Engineer: The target is a four helix bundle protein: MGSRHGQVVSVQNFKNLKVYEEAFRLSKDIFEFMEDKQMSRGAKEQLLASASSICANLAEMGAYDSRKAQRQKLVICIGEANESEFWLDLCHSLKIIPQREHLNFMNALVRIRSMLCKLKSAIEEVDD

The starting nanobody, numbered sequentially along its chain, is: QVQLQESGGGLVQPGGSLRLSCAASGFQGGNPQAYWVRQAPEKGLEWVSTITTENEKVYYKDSVKGRFTVSRDNAKNTLYLQMNSLKPEDAAQYYCAKRAGSPHGGHNLYLSRGQGTQVTVSS

Backbone model:
């Protein structure tokens, strides 16, 4: 009964996924924190793009009928999370993001990646 | 003090292959998460790949997936990037970076200092 609603992606309900809510919040928090930061062009935009792409790829996943295609989109989401991790580490190393904010962003990102991996594992590959 | 040095760059034709190495010296602790990044002239730094501490998980930027392969020799503290089917847009200075943990929960990043290794793809 309820075992299917949150563990198997519903095309109509991807916005109700906890991982989507967390990814959206993280993206917003990074955008707001970074808005007034000065750093080399491209690097700031790449952090913002990779963080927001987690949400974008979850939305695309919701449009697919195939579990294989949905799983592939989750692989991309995990990749965007890993890219975001690099940019957060670099920004902290360059002292653009202080340690407290870096820890907060990283903790949220780790939670999101964990949820993405669990969702991916829950989706079985099924050939139709 | 930890130093990272890349090597193995060079000039290749489109479709060619190169294998880059990133050797760490001065410190040898665990298998920290590591990255390959690149910078083309007049462009910003670009993330290429991540290899996690478990060594069986490697993540790639979409544009290089299927063409680039990362591996690690933990006994030698060396990270490798095998680049196949090279394209003009892959031409860049390539750098590696490795995480270092902090006792206070932060993460520092060892990054090669202006060294890198140049990959040039002839047109």
């Amino acid at each position: 009964m309820g075992s299917r609603h949150g563990q198997v992606v519903s095309v109509q309900n991807f916005k109700n996924l906890k991982v989507y809510e967390e990814a959206f919040r993280l993206s917003k928090d990074i955008f707001e924190f970074m808005e007034d930061k000065q750093m080399s062009r491209g690097a700031k935009e790449q952090l913002l793009a990779s963080a927001s792409s987690i949400c974008a790829n979850l939305a695309e996943m919701g449009a697919y009928d195939s579990r294989k295609a949905q799983r592939q989109k989750l692989v991309i989401c995990i990749g965007e999370a890993n890219e975001s991790e690099f940019w957060l580490d670099l920004c902290h190393s360059l002292k653009i993001i202080p340690q407290r904010e870096h820890l907060n962003f990283m903790n949220a990102l780790v939670r999101i990646r964990s949820m993405l991996c669990k969702l991916k594992s829950a989706i079985e590959e099924v050939d139709d | 003090q930890v130093q990272l040095q890349e090597s193995g760059g060079g000039l290749v034709q489109p479709g060619g292959s190169l294998r880059l190495s990133c050797a760490a010296s001065g410190f040898q602790g665990g298998n920290p998460q590591a990255y390959w990044v690149r910078q083309a002239p007049e462009k910003g730094l670009e993330w290429v790949s991540t290899i996690t501490t478990e060594n069986e998980k490697v993540y790639y930027k979409d544009s290089v997936k299927g063409r680039f392969t990362v591996s690690r020799d933990n006994a030698k503290n060396t990270l490798y990037l095998q680049m196949n089917s090279l394209k003009p847009e892959d031409a860049a200075q390539y750098y590696c970076a490795k995480r270092a943990g902090s006792p206070h929960g932060g993460h520092n990043l060892y990054l090669s200092r202006g060294q890198g290794t140049q990959v040039t793809v002839s047109s």

Analyst: The structures here are computed rather than measured, so every effect on binding is a prediction too.

Engineer: Binder H107, in CDR3, rests against target H102. What does H107S do?

Analyst: Predicted binding is about the same, and the parent sequence stays. Serine only grazes target H92, which suggests the contact between the histidines is dispensable.

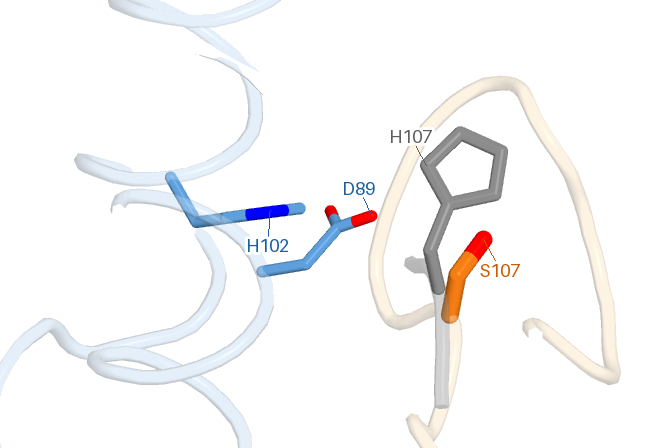
H107S near target D89 and H102, with the old side chain gray, the new one orange and target residues blue. In every panel, a dashed line is a polar contact in that particular model; the text goes by what most predictions agree on, which may be fewer bonds.

Engineer: In the binder's CDR2, T50 just brushes target N82. How does T50Q fare?

Analyst: It is expected to hurt. The mutant has no reliable bound arrangement, so the cause is unclear, though the longer glutamine may lack room.

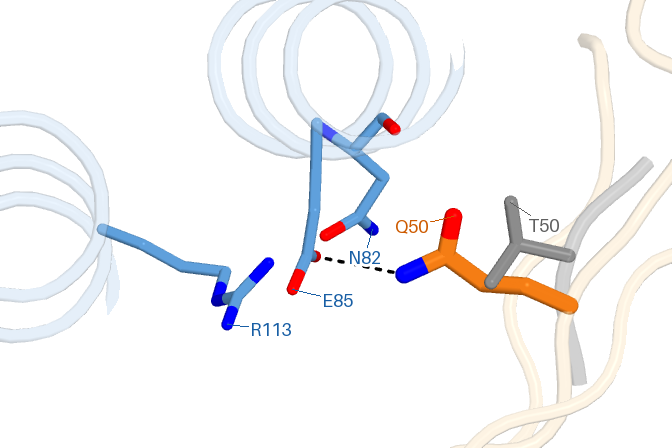
T50Q with target N82, E85 and R113.

Engineer: Binder R99, in CDR3, lies against target E85 and forms salt bridges with it and D89. What about R99P?

Analyst: By the model, binding becomes far less likely, and the nanobody's placement is uncertain. Proline has no positive charge to pair with those acids, and it may also distort the loop.

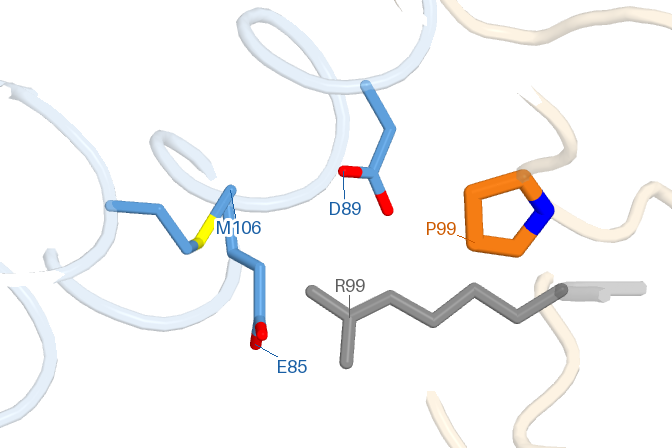
R99P laid onto the parent's pose, with target E85, D89 and M106.

Engineer: Y59D changes a CDR2 tyrosine that sits against target I78 and N82. What follows?

Analyst: This substitution is expected to hurt badly. No convincing complex emerges, plausibly because a short, charged aspartate cannot cover the nonpolar I78 as an aromatic ring does.

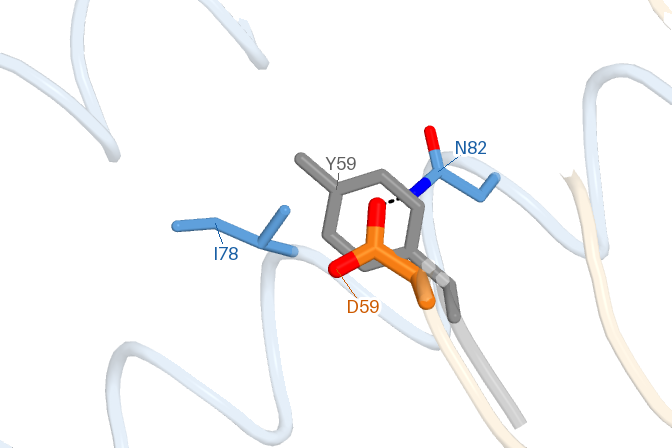
Y59D beside target I78 and N82.

Engineer: Binder Q33, in CDR1, hydrogen bonds to target E85. What happens with Q33A?

Analyst: The model makes this mutant far less likely to bind and cannot place it with confidence. Alanine's methyl group cannot donate that hydrogen bond, a probable reason for the loss.

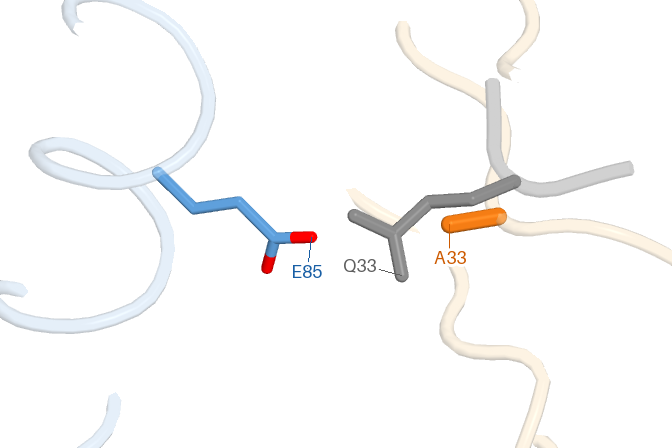
Q33A with target E85.

Engineer: Nearby, binder Y35 leans on target F86 and hydrogen bonds to D89. And Y35E?

Analyst: It is expected to hurt severely, leaving no dependable pose. Glutamate gives up the ring against F86 and probably brings a repelling negative charge toward D89.

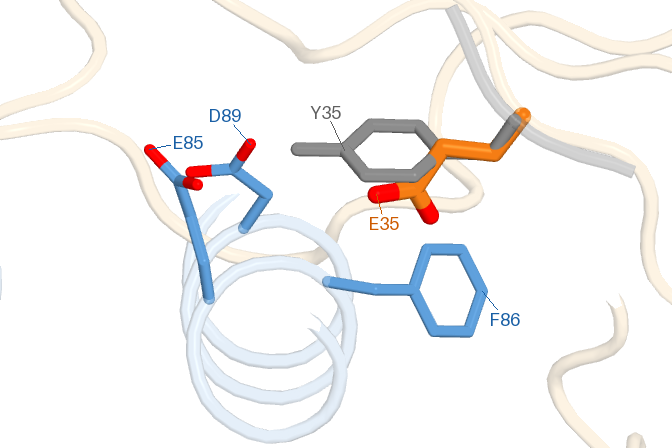
Y35E laid onto the parent's pose, with target E85, F86 and D89.

Engineer: Between those two CDR1 residues, A34 makes no consistent target contact. What does A34M do?

Analyst: It is expected to help, and it joins the parent sequence. Methionine has no consistent target contact either, so contacts don't explain the gain. It might fill space within the nanobody and steady its neighbours.

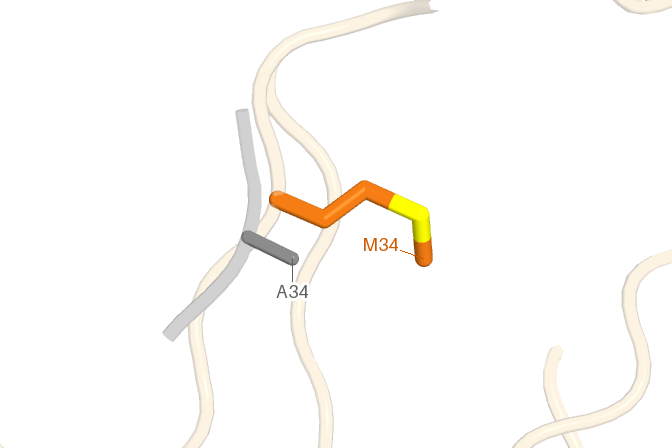
A34M, with no target residue close enough to draw.

Engineer: With M34 in place, binder R99 still pairs with target E85 and D89. How does R99P fare here?

Analyst: Binding is again far less likely by the model, with no trustworthy complex. The methionine apparently cannot make up for the missing salt bridges.

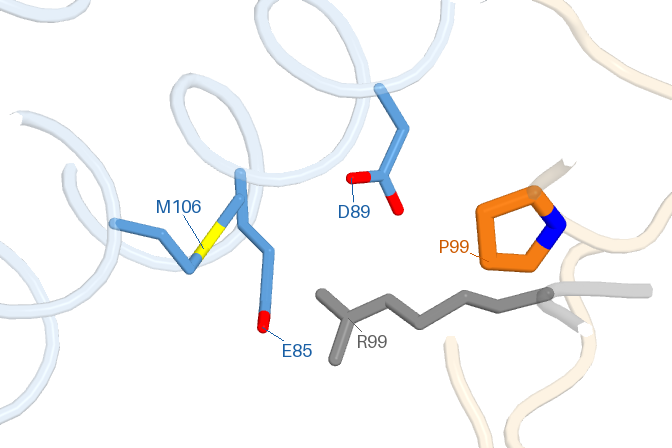
R99P overlaid on the parent's pose, near target E85, D89 and M106.

Engineer: Binder L109, in CDR3, touches target D89 and L90. What about L109V?

Analyst: It is expected to make little difference, so the parent sequence keeps leucine. Valine touches target D89 and H102. Elsewhere, binder H104 gains a hydrogen bond to target N107, while binder G106 and L111 gain backbone hydrogen bonds to target Q99 and S93, respectively. The loop seems to trade one set of contacts for a comparable one.

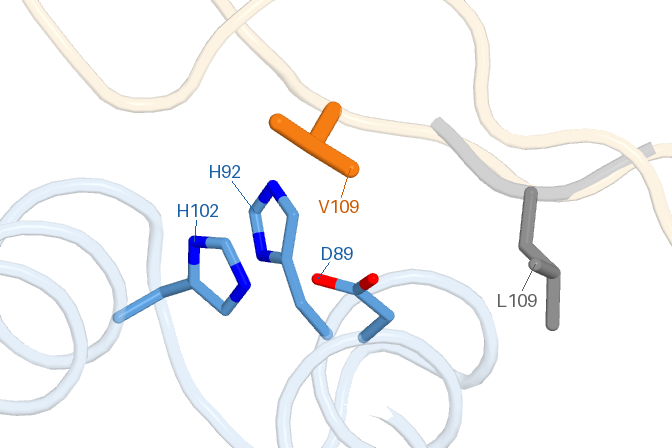
L109V with target D89, H92 and H102, the old binder laid onto the new pose.

Engineer: Q33R puts arginine where the binder's glutamine hydrogen bonds to target E85. What is the prediction?

Analyst: It is expected to hurt greatly, and the bound geometry is unresolved. A positive charge looks suited to E85, but this position may depend on glutamine's particular size and shape.

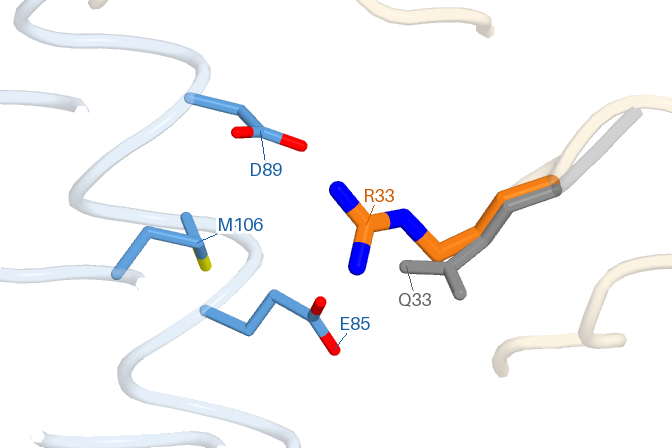
Q33R laid onto the parent's pose, with target E85, D89 and M106.

Engineer: And R99Y, replacing the binder arginine that bridges target E85 and D89?

Analyst: This mutant is far less likely to bind, by the model, and has no clear placement. Both tyrosine and proline remove the charge, which points to the salt bridges as the shared loss.

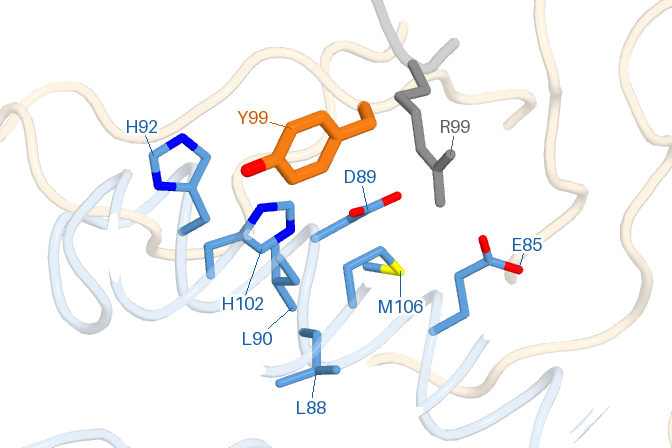
R99Y laid onto the parent's pose, among target residues including E85, D89, H92 and H102.

Engineer: L109E puts an acid in place of the binder leucine against target D89 and L90. How does that go?

Analyst: The model finds binding more likely, so the parent sequence now carries A34M and L109E. Glutamate itself holds no steady target contact. However, binder Y110 now settles against target D89 and H92, and binder K61, in the framework, forms a salt bridge with target E83. Perhaps glutamate turns away from the acidic surface, rearranging CDR3 so the tyrosine can move in.

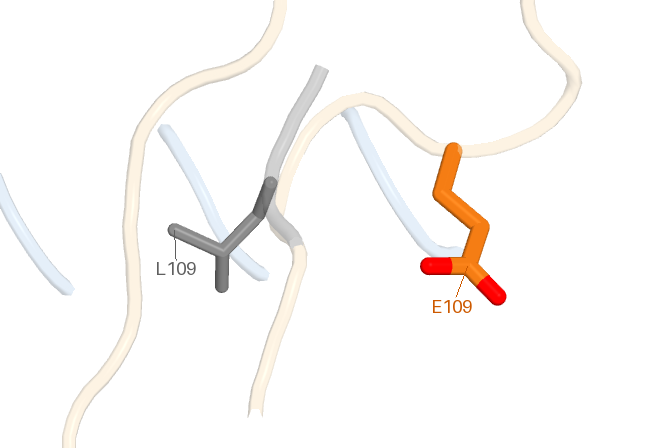
L109E, with the old binder laid onto the new pose and no target residue close enough to draw.

Engineer: Y35L changes the binder tyrosine that meets target F86 and hydrogen bonds to D89. What results?

Analyst: It is expected to hurt a great deal, and no credible pose appears. Leucine is hydrophobic but lacks both ring and hydroxyl, so nonpolar character alone seems insufficient here.

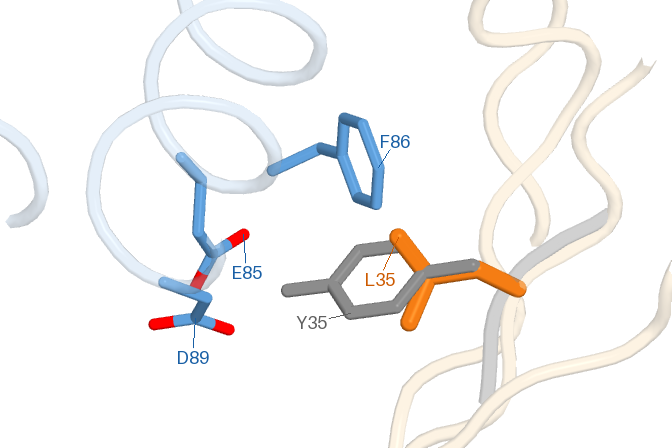
Y35L laid onto the parent's pose, with target E85, F86 and D89.

Engineer: Binder L111, in CDR3, now nestles against target D89, L90 and S93, with a backbone hydrogen bond to S93. What does L111G do?

Analyst: Binding becomes far less likely in the model. Glycine keeps no steady target contact, and binder Y110 loses its packing against target H92 and H102. Leucine probably anchors this stretch of the loop, which flexible glycine cannot do.

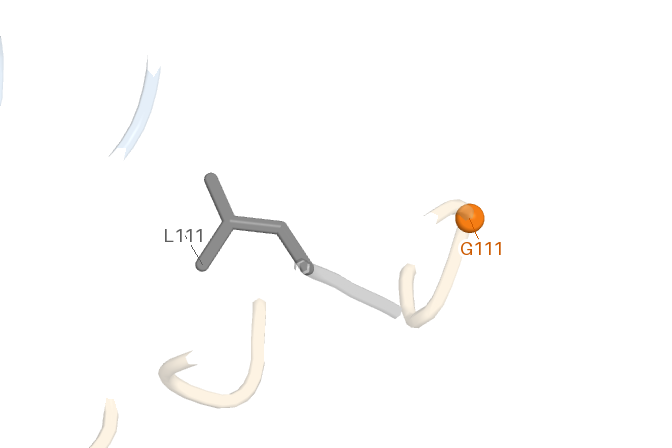
L111G, with the old binder laid onto the new pose and no target residue near enough to show.

Engineer: What if Q33T supplies a hydroxyl instead of the binder amide that hydrogen bonds to target E85?

Analyst: That is expected to hurt sharply. Threonine scarcely reaches E85, and binder L111 loses its packing against target S93. Though polar, threonine is probably too short to keep the bond.

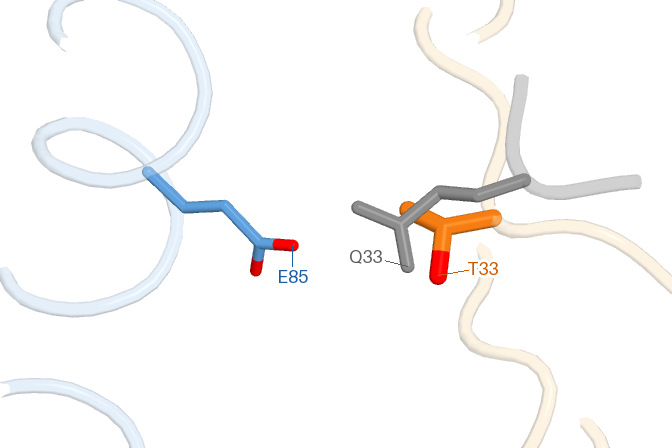
Q33T beside target E85.

Engineer: With E109 in the parent sequence, binder Q33 still hydrogen bonds to target E85. How does Q33R fare in this setting?

Analyst: Once more the mutant is far less likely to bind, by the model, and its position on the target is uncertain. Together with alanine and threonine, arginine suggests that this site needs a hydrogen bond donor of glutamine's length.

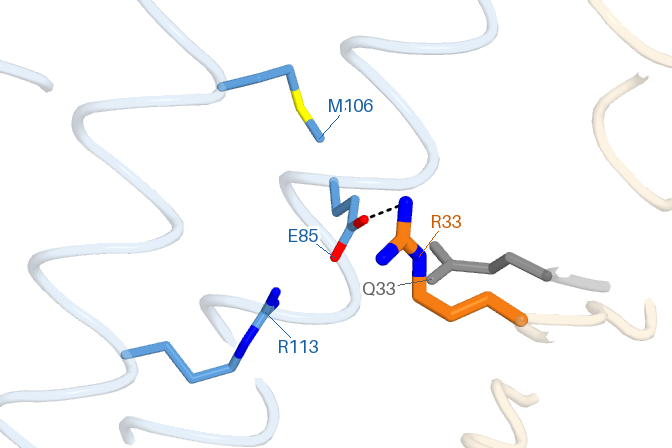
Q33R with target E85, M106 and R113.

Engineer: Which design is best overall?

Analyst: The one carrying A34M and L109E. By the model it is far more likely to bind than the start, with moderate confidence in its interface. Its sequence is: QVQLQESGGGLVQPGGSLRLSCAASGFQGGNPQMYWVRQAPEKGLEWVSTITTENEKVYYKDSVKGRFTVSRDNAKNTLYLQMNSLKPEDAAQYYCAKRAGSPHGGHNEYLSRGQGTQVTVSS

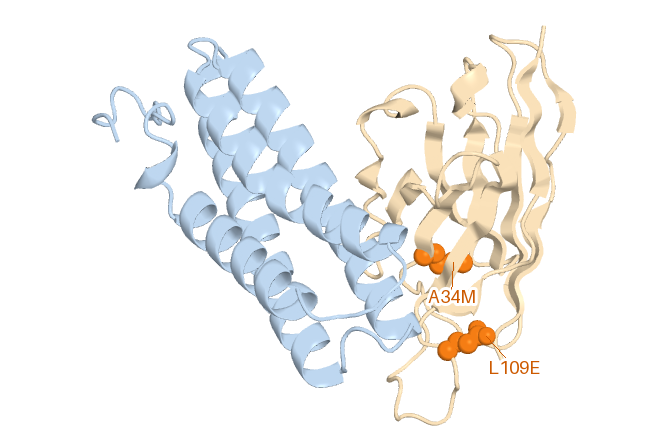
The whole final complex, with the target pale blue, the binder pale orange and the A34M and L109E side chains as orange spheres.

Engineer: What does this target want from a binder?

Analyst: The predictions favor well-matched partners for its acidic helix face: glutamine at binder position 33 for target E85, arginine at 99 for E85 and D89, and lysine at 61 for E83. They also favor aromatic cover, with binder Y35 on target F86 and D89, and binder Y59 on target I78 and N82. The binder's hydrophobic framework residues V37, L45 and W47 surround target F86, although their role, like that of K61, is inferred from contacts alone.

In CDR3, the favored arrangement lays binder Y110 against target D89, H92, S93 and H102, with binder L111 reaching target L90 and S93. Methionine at binder position 34 and glutamate at 109 are expected to help without steady contacts of their own, while 107 tolerates serine. The predictions argue against removing the binder's charge at 99, losing the rings at 35 or 59, shortening or lengthening Q33, putting glutamine at 50, or stripping the side chain from 111.